The starting design is a 91-residue helical minibinder, modelled against the ribonuclease P protein component with its third and fourth helices lying across the target's strands.

Target sequence: MRQPESSRTARSKRAFSNSYFTLYAGFPSTKKQELKLAFGARTGTAVVRNKAKRLAREAFRLNRHQLPVGIEIVIAAKKGIGALSRRKLRGQILDLFEYACKLSPPSFSEAVRPGDTSERC

Starting binder: NYEEKLVKKLKKELKKIIKELRKLARKIEKELKKLVGEGNPEIIEKYSIDDADIAGIGISIVSYYLYTGIVNEEMYKQLMNYVVEEFNKPQ

Computed backbone of the complex, before any changes:
């Protein structure tokens, strides 16, 4: 533990925001990857929201093999997604997954010494 | 049991907080419309509080409960699901 055990920020949310979405990621110590979508009525019409949800689920499915094990992703939509073309909407969503795929589970960031202690840069 | 009772209580408090934040968001939007007129929706949207902001606050509170040990992982999952579903309901 690099700080007090309660500071094992492994349980803390990491966030990434673009103009139309915010992604929240956590590692609540499950092995299952999960996606949750918070696309409220104020973000667009039902048609627009359902299109965005479908695109988000597709991006999640296509990136599962690159996503960290145990990641919990929550995507919240901002206002204005209805003004976007399908191409721009998809791009905004894919950017979120580019960020998420680069994360590491925090519990693996403990000072776990590799098996060879004689090697130093 | 104790965990179920605590989760139920925390859900009630989170619902109150989300409700109060939504009321604040509506008040801010109303005041913005008075200040700049309804003819400039880009300014109103830029300075309004939206559901993504409110969702982020709810998520942060639940994450804090896990971080501090007030709730365990199973309780965290129940609370997180609850928060997300509050934003998926029709208005």
């Amino acid at each position: 533990m690099r700080q007090p055990e309660s500071s094992r920020t492994a349980r803390s949310k990491r966030a990434f925001s673009n103009s139309y979405f915010t992604l929240y990621a956590g590692f609540p110590s499950t092995k299952k990857q999960e996606l949750k979508l918070a696309f409220g009525a104020r973000t667009g019409t039902a048609v627009v929201r359902n299109k965005a949800k479908r695109l988000a689920r597709e991006a999640f499915r296509l990136n599962r093999h690159q996503l960290p094990v145990g990641i919990e992703i929550v995507i919240a939509a901002k206002k204005g997604i209805g003004a976007l073309s399908r191409r721009k909407l998809r791009g905004q969503i894919l950017d979120l997954f580019e960020y998420a795929c680069k994360l590491s589970p925090p519990s693996f960031s403990e000072a776990v010494r590799p098996g060879d202690t004689s090697e130093r840069c | 049991n104790y965990e179920e009772k605590l989760v139920k209580k925390l859900k009630k408090e989170l619902k109150k907080i989300i409700k109060e934040l939504r009321k604040l968001a509506r008040k801010i939007e109303k005041e913005l419309k008075k200040l700049v007129g309804e003819g400039n929706p880009e300014i109103i949207e830029k300075y309004s509080i939206d559901d993504a902001d409110i969702a982020g606050i709810g998520i942060s509170i639940v994450s804090y409960y896990l971080y501090t040990g007030i709730v365990n992982e199973e309780m965290y999952k129940q609370l997180m699901n609850y928060v997300v579903e509050e934003f998926n309901k029709p208005q």

No experiment underlies the structures or the binding outcomes here; both are predictions.

On helix 3, binder A52 rests against target A76 and K78, and binder I59 against target K13, Y24 and V74. On helix 4, binder Y76 hydrogen-bonds to target K13 and E72, while binder N88 bonds to the backbone of target L37 and F39. Binder E45 and D50 meet the target loop carrying K78 and K79, and binder E29, on helix 1, forms a salt bridge with target R42. Each variant is built on and compared with the incumbent, the best design so far.

## Variant 1: I49D and G56V

Together, I49D and G56V give a predicted loss. In the binder's loop, I49 only grazes target R42, whereas the aspartate lies against target K78. On helix 3, the valine meets target T22 in place of glycine's faint contact with target Y24. Binder N81 also gains a hydrogen bond to target K36. These added contacts do not explain the loss, and neither mutation can be blamed alone.

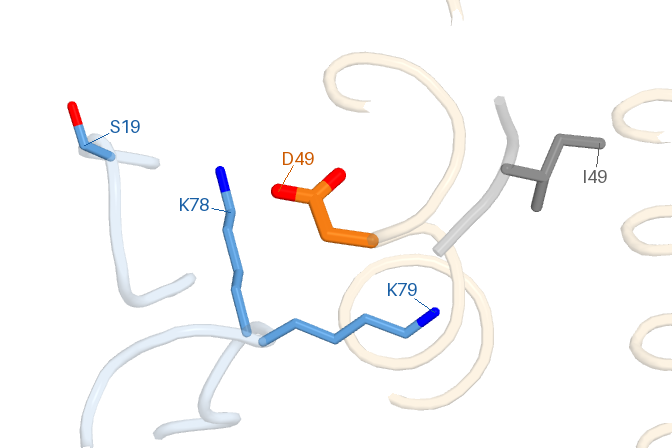
I49D near target S19, K78 and K79, with the old binder laid onto the new pose, the old side chain gray, the new one orange and target residues blue. The close-ups each come from a single predicted structure, whose polar contacts are dashed; a bond that most other predictions lack is treated as absent in the text.

## Variant 2: A52I and Y76L

With A52I and Y76L, the design is a far poorer predicted binder. It cannot be placed reliably on the target, so there are no new contacts to read. A branched side chain may crowd target A76 and K78, and leucine cannot make the tyrosine's hydrogen bonds to target K13 and E72. Either or both could matter.

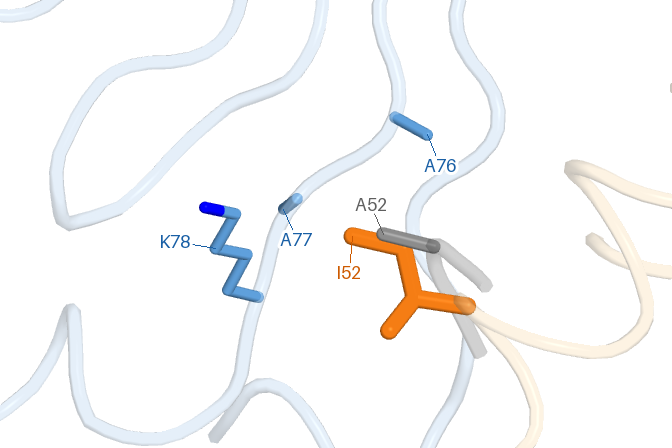
A52I beside target A76, A77 and K78.

## Variant 3: A25D and S48Y

A25D with S48Y leaves the prediction about level. Both original residues are only just in reach of the target. Now the aspartate on helix 1 forms a salt bridge with target R42, and the loop tyrosine lies against target R42 and K79, hydrogen-bonding to the latter. The cost of taking these polar groups out of water may offset their new interactions.

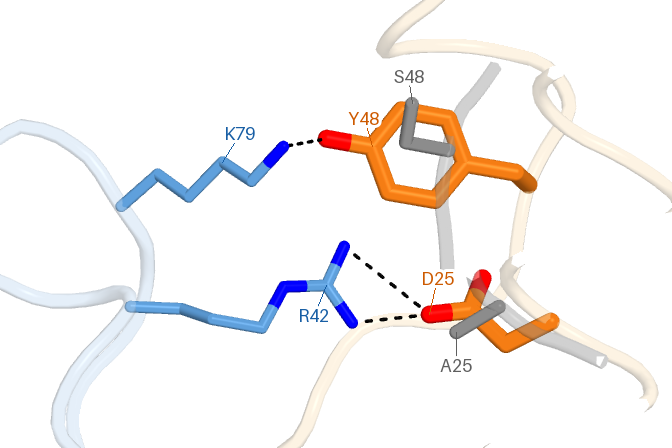
S48Y and A25D with target R42 and K79.

## Variant 4: L66E

L66E makes no appreciable difference to predicted binding. The leucine, on helix 3, has no lasting target contact, and the glutamate merely brushes target S29. Binder E29 picks up a salt bridge with target K79, without evident benefit.

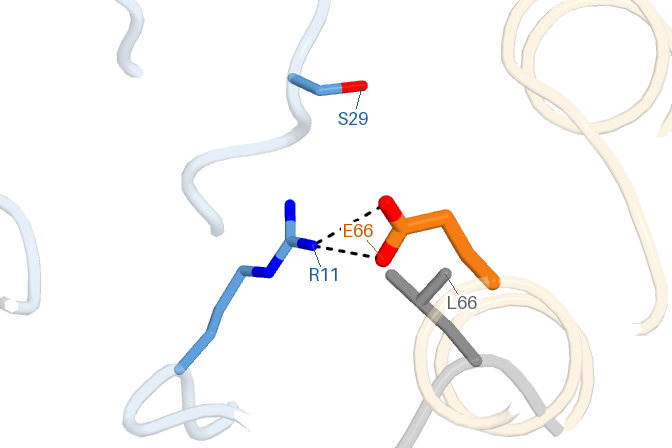
L66E near target R11 and S29.

## Variant 5: F87Y

F87Y comes out roughly even in the prediction. On helix 4, the phenylalanine's backbone hydrogen-bonds to that of target G40, while the tyrosine instead sits against target A38. This looks like a trade of similar value, with no target partner apparent for the added hydroxyl.

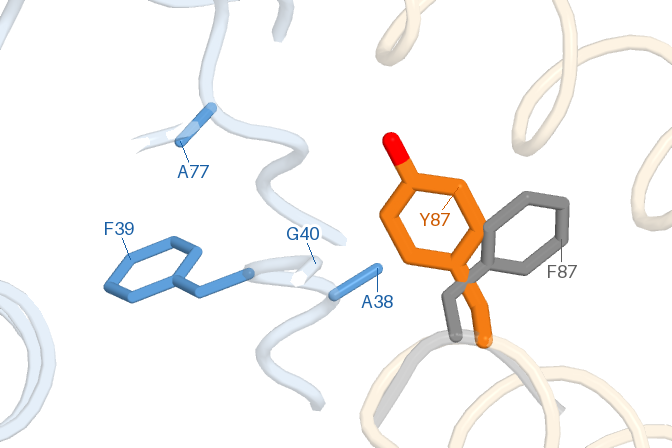
F87Y with target A38, F39, G40 and A77.

## Variant 6: A52L

With A52L, the modelled interface deteriorates. Leucine keeps the alanine's contacts with target A76 and K78 and also reaches target T22. Alanine is already close enough to touch the strand, so the extra bulk probably keeps helix 3 from seating as well.

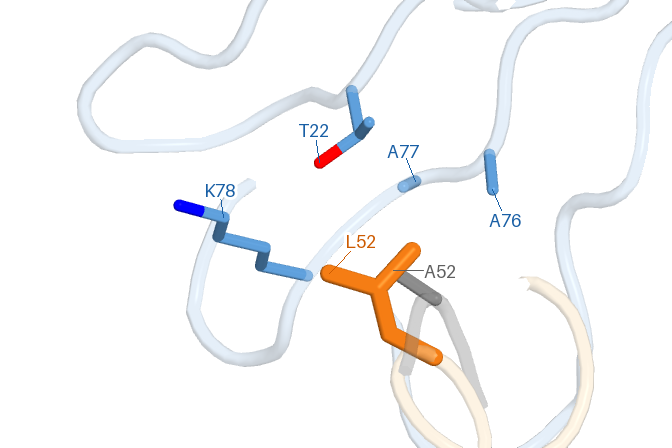
A52L among target T22, A76, A77 and K78.

## Variant 7: A55S and Y76R

The pair A55S and Y76R brings no clear predicted change. Binder position 55 stays in marginal contact, with target A38 now as well as A76. The arginine exchanges the tyrosine's hydrogen bonds and its packing against target P28 and E72 for a salt bridge with that glutamate, and binder Y67 settles against target R11. Charge pairing may compensate for the lost ring.

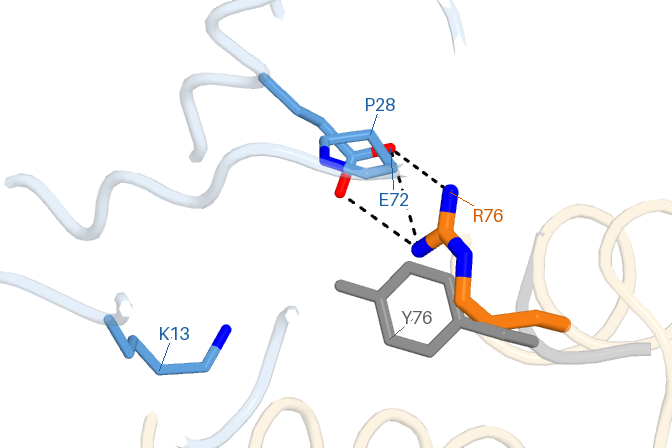
Y76R with target K13, P28 and E72.

## Variant 8: E73A

After E73A, predicted binding is much as before. The glutamate on helix 4 touches and hydrogen-bonds to target S29, whereas alanine has no consistent partner. Binder R22 also comes close to the like-charged target R42. The bond to that loop serine appears dispensable.

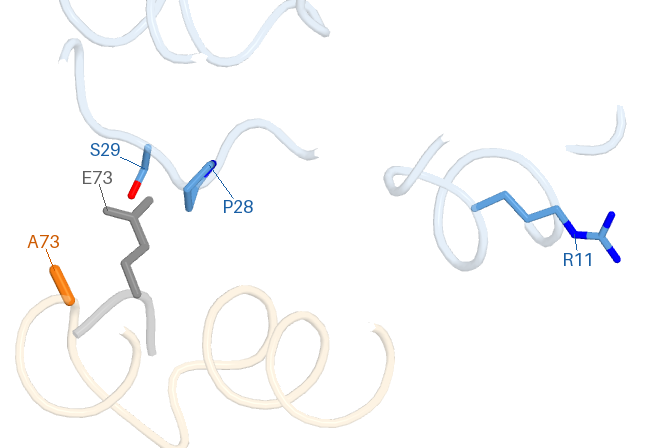
E73A near target R11, P28 and S29.

## Variant 9: A52F

A52F comes out behind in the prediction. The ring adds target T22 and A77 to the alanine's partners, target A76 and K78. As with leucine, a wider footprint accompanies a poorer result, which suggests that the space here suits a methyl group better than a large hydrophobe.

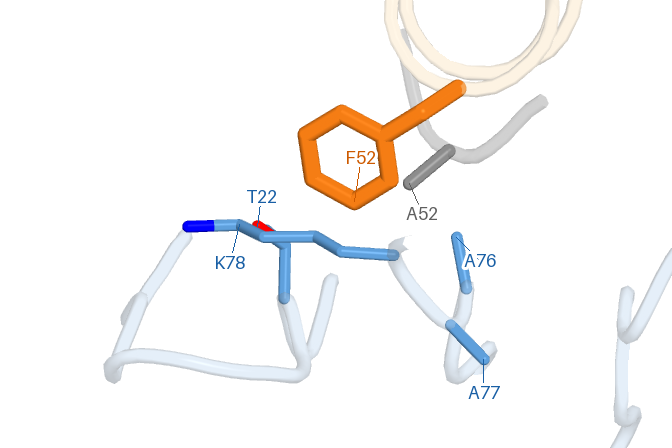
A52F among target T22, A76, A77 and K78.

## Variant 10: M80R

M80R is a predicted loss. The methionine on helix 4 lies along target K36. Arginine keeps that contact and forms salt bridges with target E34 and E72, but binder I59 loses its packing against target Y24. The new ion pairs may not repay that disturbance, or the cost of putting a positive charge beside a lysine.

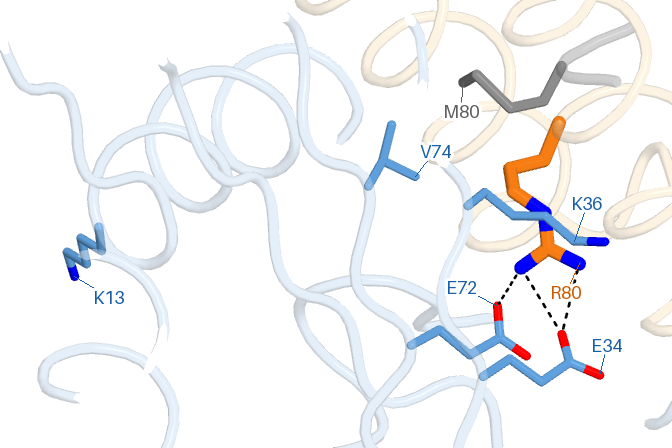
M80R with target K13, E34, K36, E72 and V74.

## Variant 11: L66D

L66D is about equal to the incumbent in the prediction. Unlike the leucine, the aspartate rests on target P28 and hydrogen-bonds to target S29, including its backbone. Binder E73 also meets target T30. Again, polar contacts with this target loop seem to count for little, and the starting design remains the incumbent.

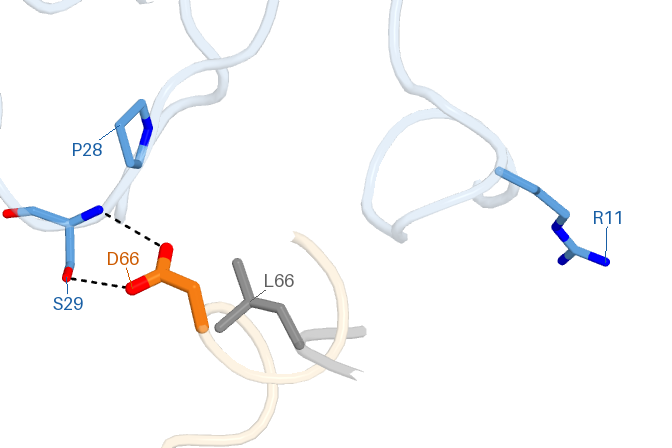
L66D near target R11, P28 and S29.

## Variant 12: D50N

D50N produces a large predicted gain and becomes the incumbent. In the loop before helix 3, the aspartate touches target K78 and K79 and hydrogen-bonds to the K79 backbone. Asparagine keeps only the K78 contact. Meanwhile, binder E45 gains a salt bridge with target K79, and binder Y67 gains packing and a hydrogen bond with target R11.

Removing a negative charge beside two lysines would ordinarily look unhelpful. Plausibly, the similarly sized neutral amide lets the loop settle differently, leaving target K79 free to pair with binder E45.

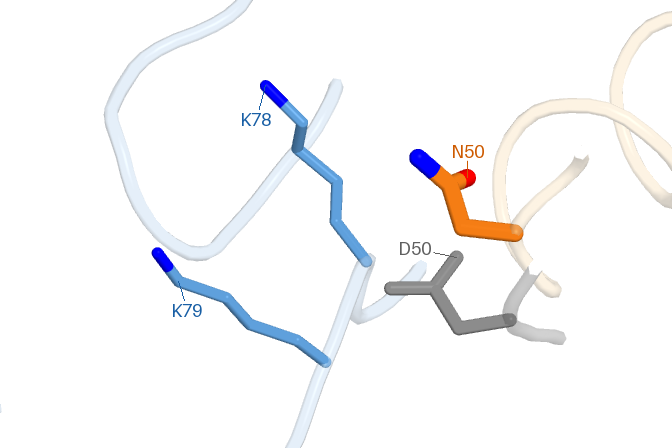
D50N beside target K78 and K79.

## Variant 13: A52L and Y76E

Combining A52L with Y76E causes a large predicted loss, leaving no dependable bound arrangement. In the incumbent, the backbone of binder A52 hydrogen-bonds to target Y24 and A77, a close approach that leucine could obstruct. Glutamate at binder position 76 would put a negative charge by target E72, the tyrosine's hydrogen-bond partner. A52L was unfavorable alone in the starting design, but the shares here cannot be separated.

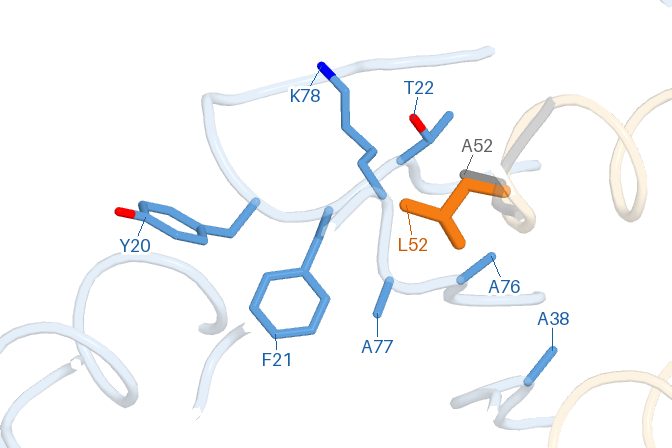
A52L near target T22, A76, A77 and K78, with the variant laid onto the earlier design's pose.

## Variant 14: N50Q

The N50Q variant is a poorer predicted binder. Glutamine stays against target K78 and restores the hydrogen bond to the target K79 backbone. However, binder E45 loses its salt bridge with that lysine, binder A52 its contact with target K78, and binder Y67 its hydrogen bond to target R11. Neutrality alone seems insufficient: both aspartate and glutamine engage the K79 backbone, and both lack the E45 pairing seen with asparagine.

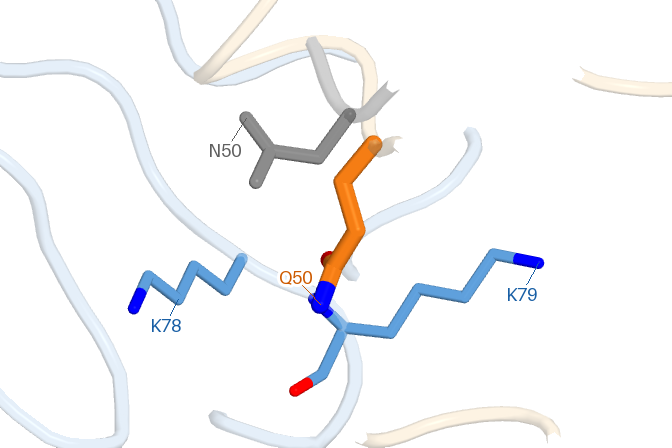
N50Q beside target K78 and K79.

## Variant 15: L66M and T68G

L66M and T68G leave the modelled interface about as good as it was. On helix 3, methionine keeps the contact that leucine now makes with target P28. A backbone hydrogen bond from that position to target R113 disappears, as does the threonine's glancing contact with the same arginine. Binder Y67 also lets go of target R11, suggesting that this contact is not the main source of the D50N gain.

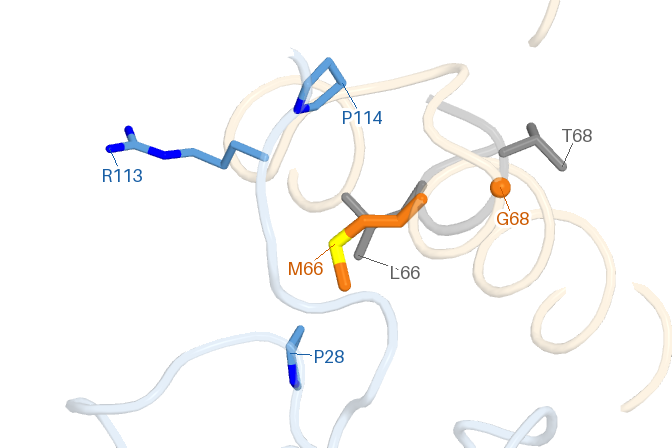
L66M and T68G with target P28, R113 and P114.

## Variant 16: R22F and E73V

With R22F and E73V, the design comes out ahead in the prediction, and both join D50N in the incumbent. On helix 1, an arginine with no stable target contact gives way to a phenylalanine lying against target R42. Binder position 73 remains peripheral, skimming target P28 and S29, and now T30. Binder D51 gains contact with target T43, and binder F87 with target G40. An aromatic ring is a more natural neighbor for target R42 than another positive charge, but neither mutation is tested alone.

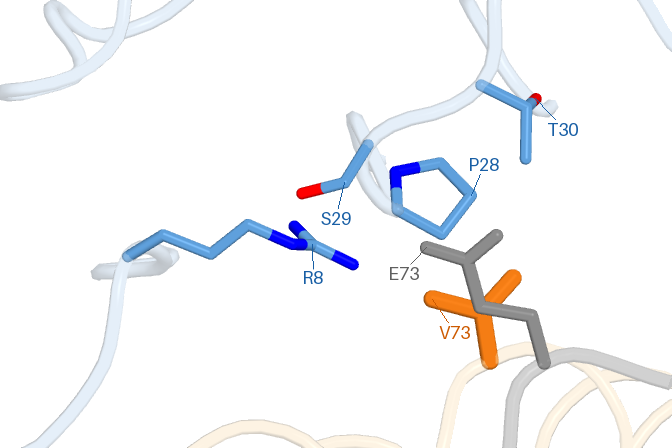
E73V near target R8, P28, S29 and T30.

## Variant 17: R26V and Y67W

R26V plus Y67W is essentially neutral in the prediction. On helix 1, valine gives up the arginine's faint contact with target R42. On helix 3, tryptophan grazes target Q3 and S7, much as tyrosine grazes target S7, A10 and R11. Binder Q91 gains contact with target A41 while binder F87 loses target G40. Neither mutated side chain seems to bear much load.

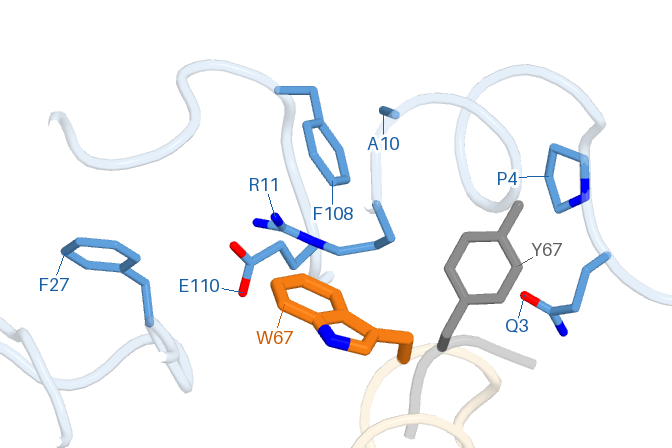
Y67W with target residues including Q3, A10 and R11.

## Variant 18: K77D

K77D reverses a charge on helix 4, with little effect on predicted binding. The lysine forms a salt bridge with target E34. Aspartate pairs with target K36 instead, while sitting near the like charges of target E34 and E72, and binder M80 regains contact with target K36. This mixed patch apparently offers a partner to either sign.

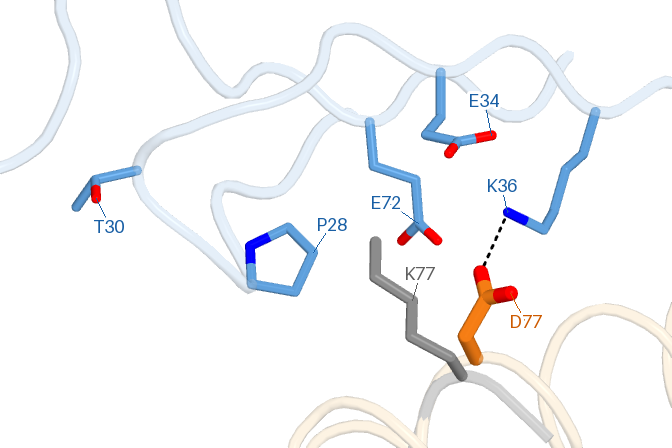
K77D with target P28, T30, E34, K36 and E72.

## Variant 19: F87M

With F87M the modelled interface improves, and the mutation is kept. Phenylalanine lies against target A38 and G40, whereas methionine keeps only A38, and binder D51 loses its contact with target T43. The contacts do not account for the gain. A flexible side chain may fit this strand more comfortably than the rigid ring of phenylalanine or tyrosine.

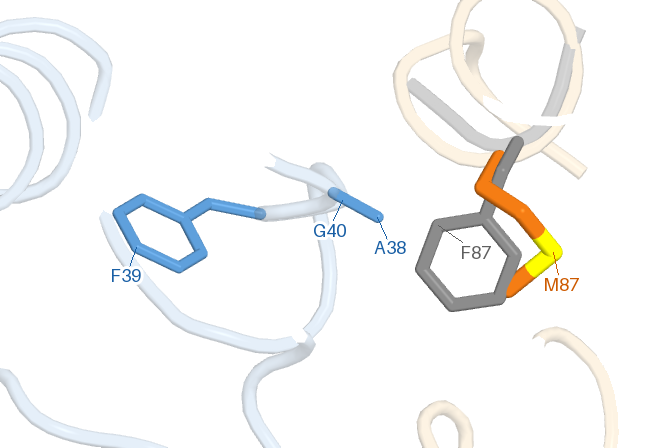
F87M beside target A38, F39 and G40.

## The final design

Variant 19 is the best overall, carrying R22F, D50N, E73V and F87M. It is a far better predicted binder than the start, and its interface is modelled with confidence.

Final binder: NYEEKLVKKLKKELKKIIKELFKLARKIEKELKKLVGEGNPEIIEKYSINDADIAGIGISIVSYYLYTGIVNVEMYKQLMNYVVEEMNKPQ

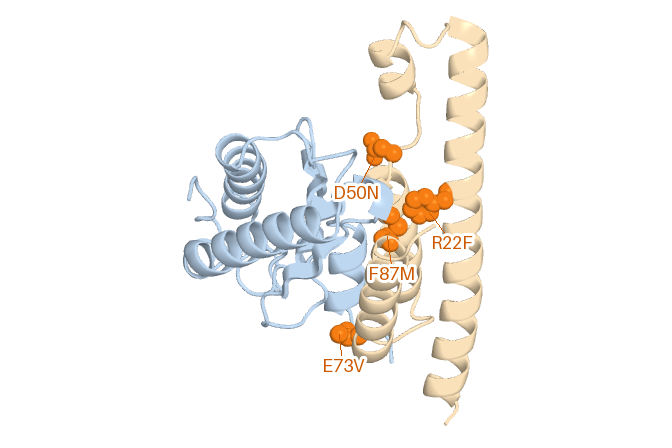
The whole final complex, with the target pale blue, the binder pale orange and the side chains that differ from the start as orange spheres.

## What this target wants

The predictions favor a close fit of helix 3 against the target's strands. Binder position 52 does best as alanine, whose backbone hydrogen-bonds to target Y24 and A77; every variant that enlarges it falls behind. Binder I59 on target Y24 and V74, binder V84 on target K36 and A38, and binder N88 bonding to the backbone of target L37 and F39 extend this footing, though none of them is varied.

At target K78 and K79, the preferred arrangement is asparagine at binder position 50, rather than aspartate or glutamine, with binder E45 supplying the salt bridge. On helix 4, the predictions favor methionine at 87 against target A38, and methionine over arginine at 80. Binder position 76 appears to want a partner for target E72, such as tyrosine or arginine. Leucine and glutamate look risky there, although both are tried only alongside a larger residue at 52. Phenylalanine at binder position 22, against target R42, is favored in combination with valine at 73.

The substitutions tried at binder positions 66, 67 and 77 change little. Extra hydrogen bonds or salt bridges do not reliably improve predicted binding, and bulk or charge that disturbs the packing over the strands is best avoided.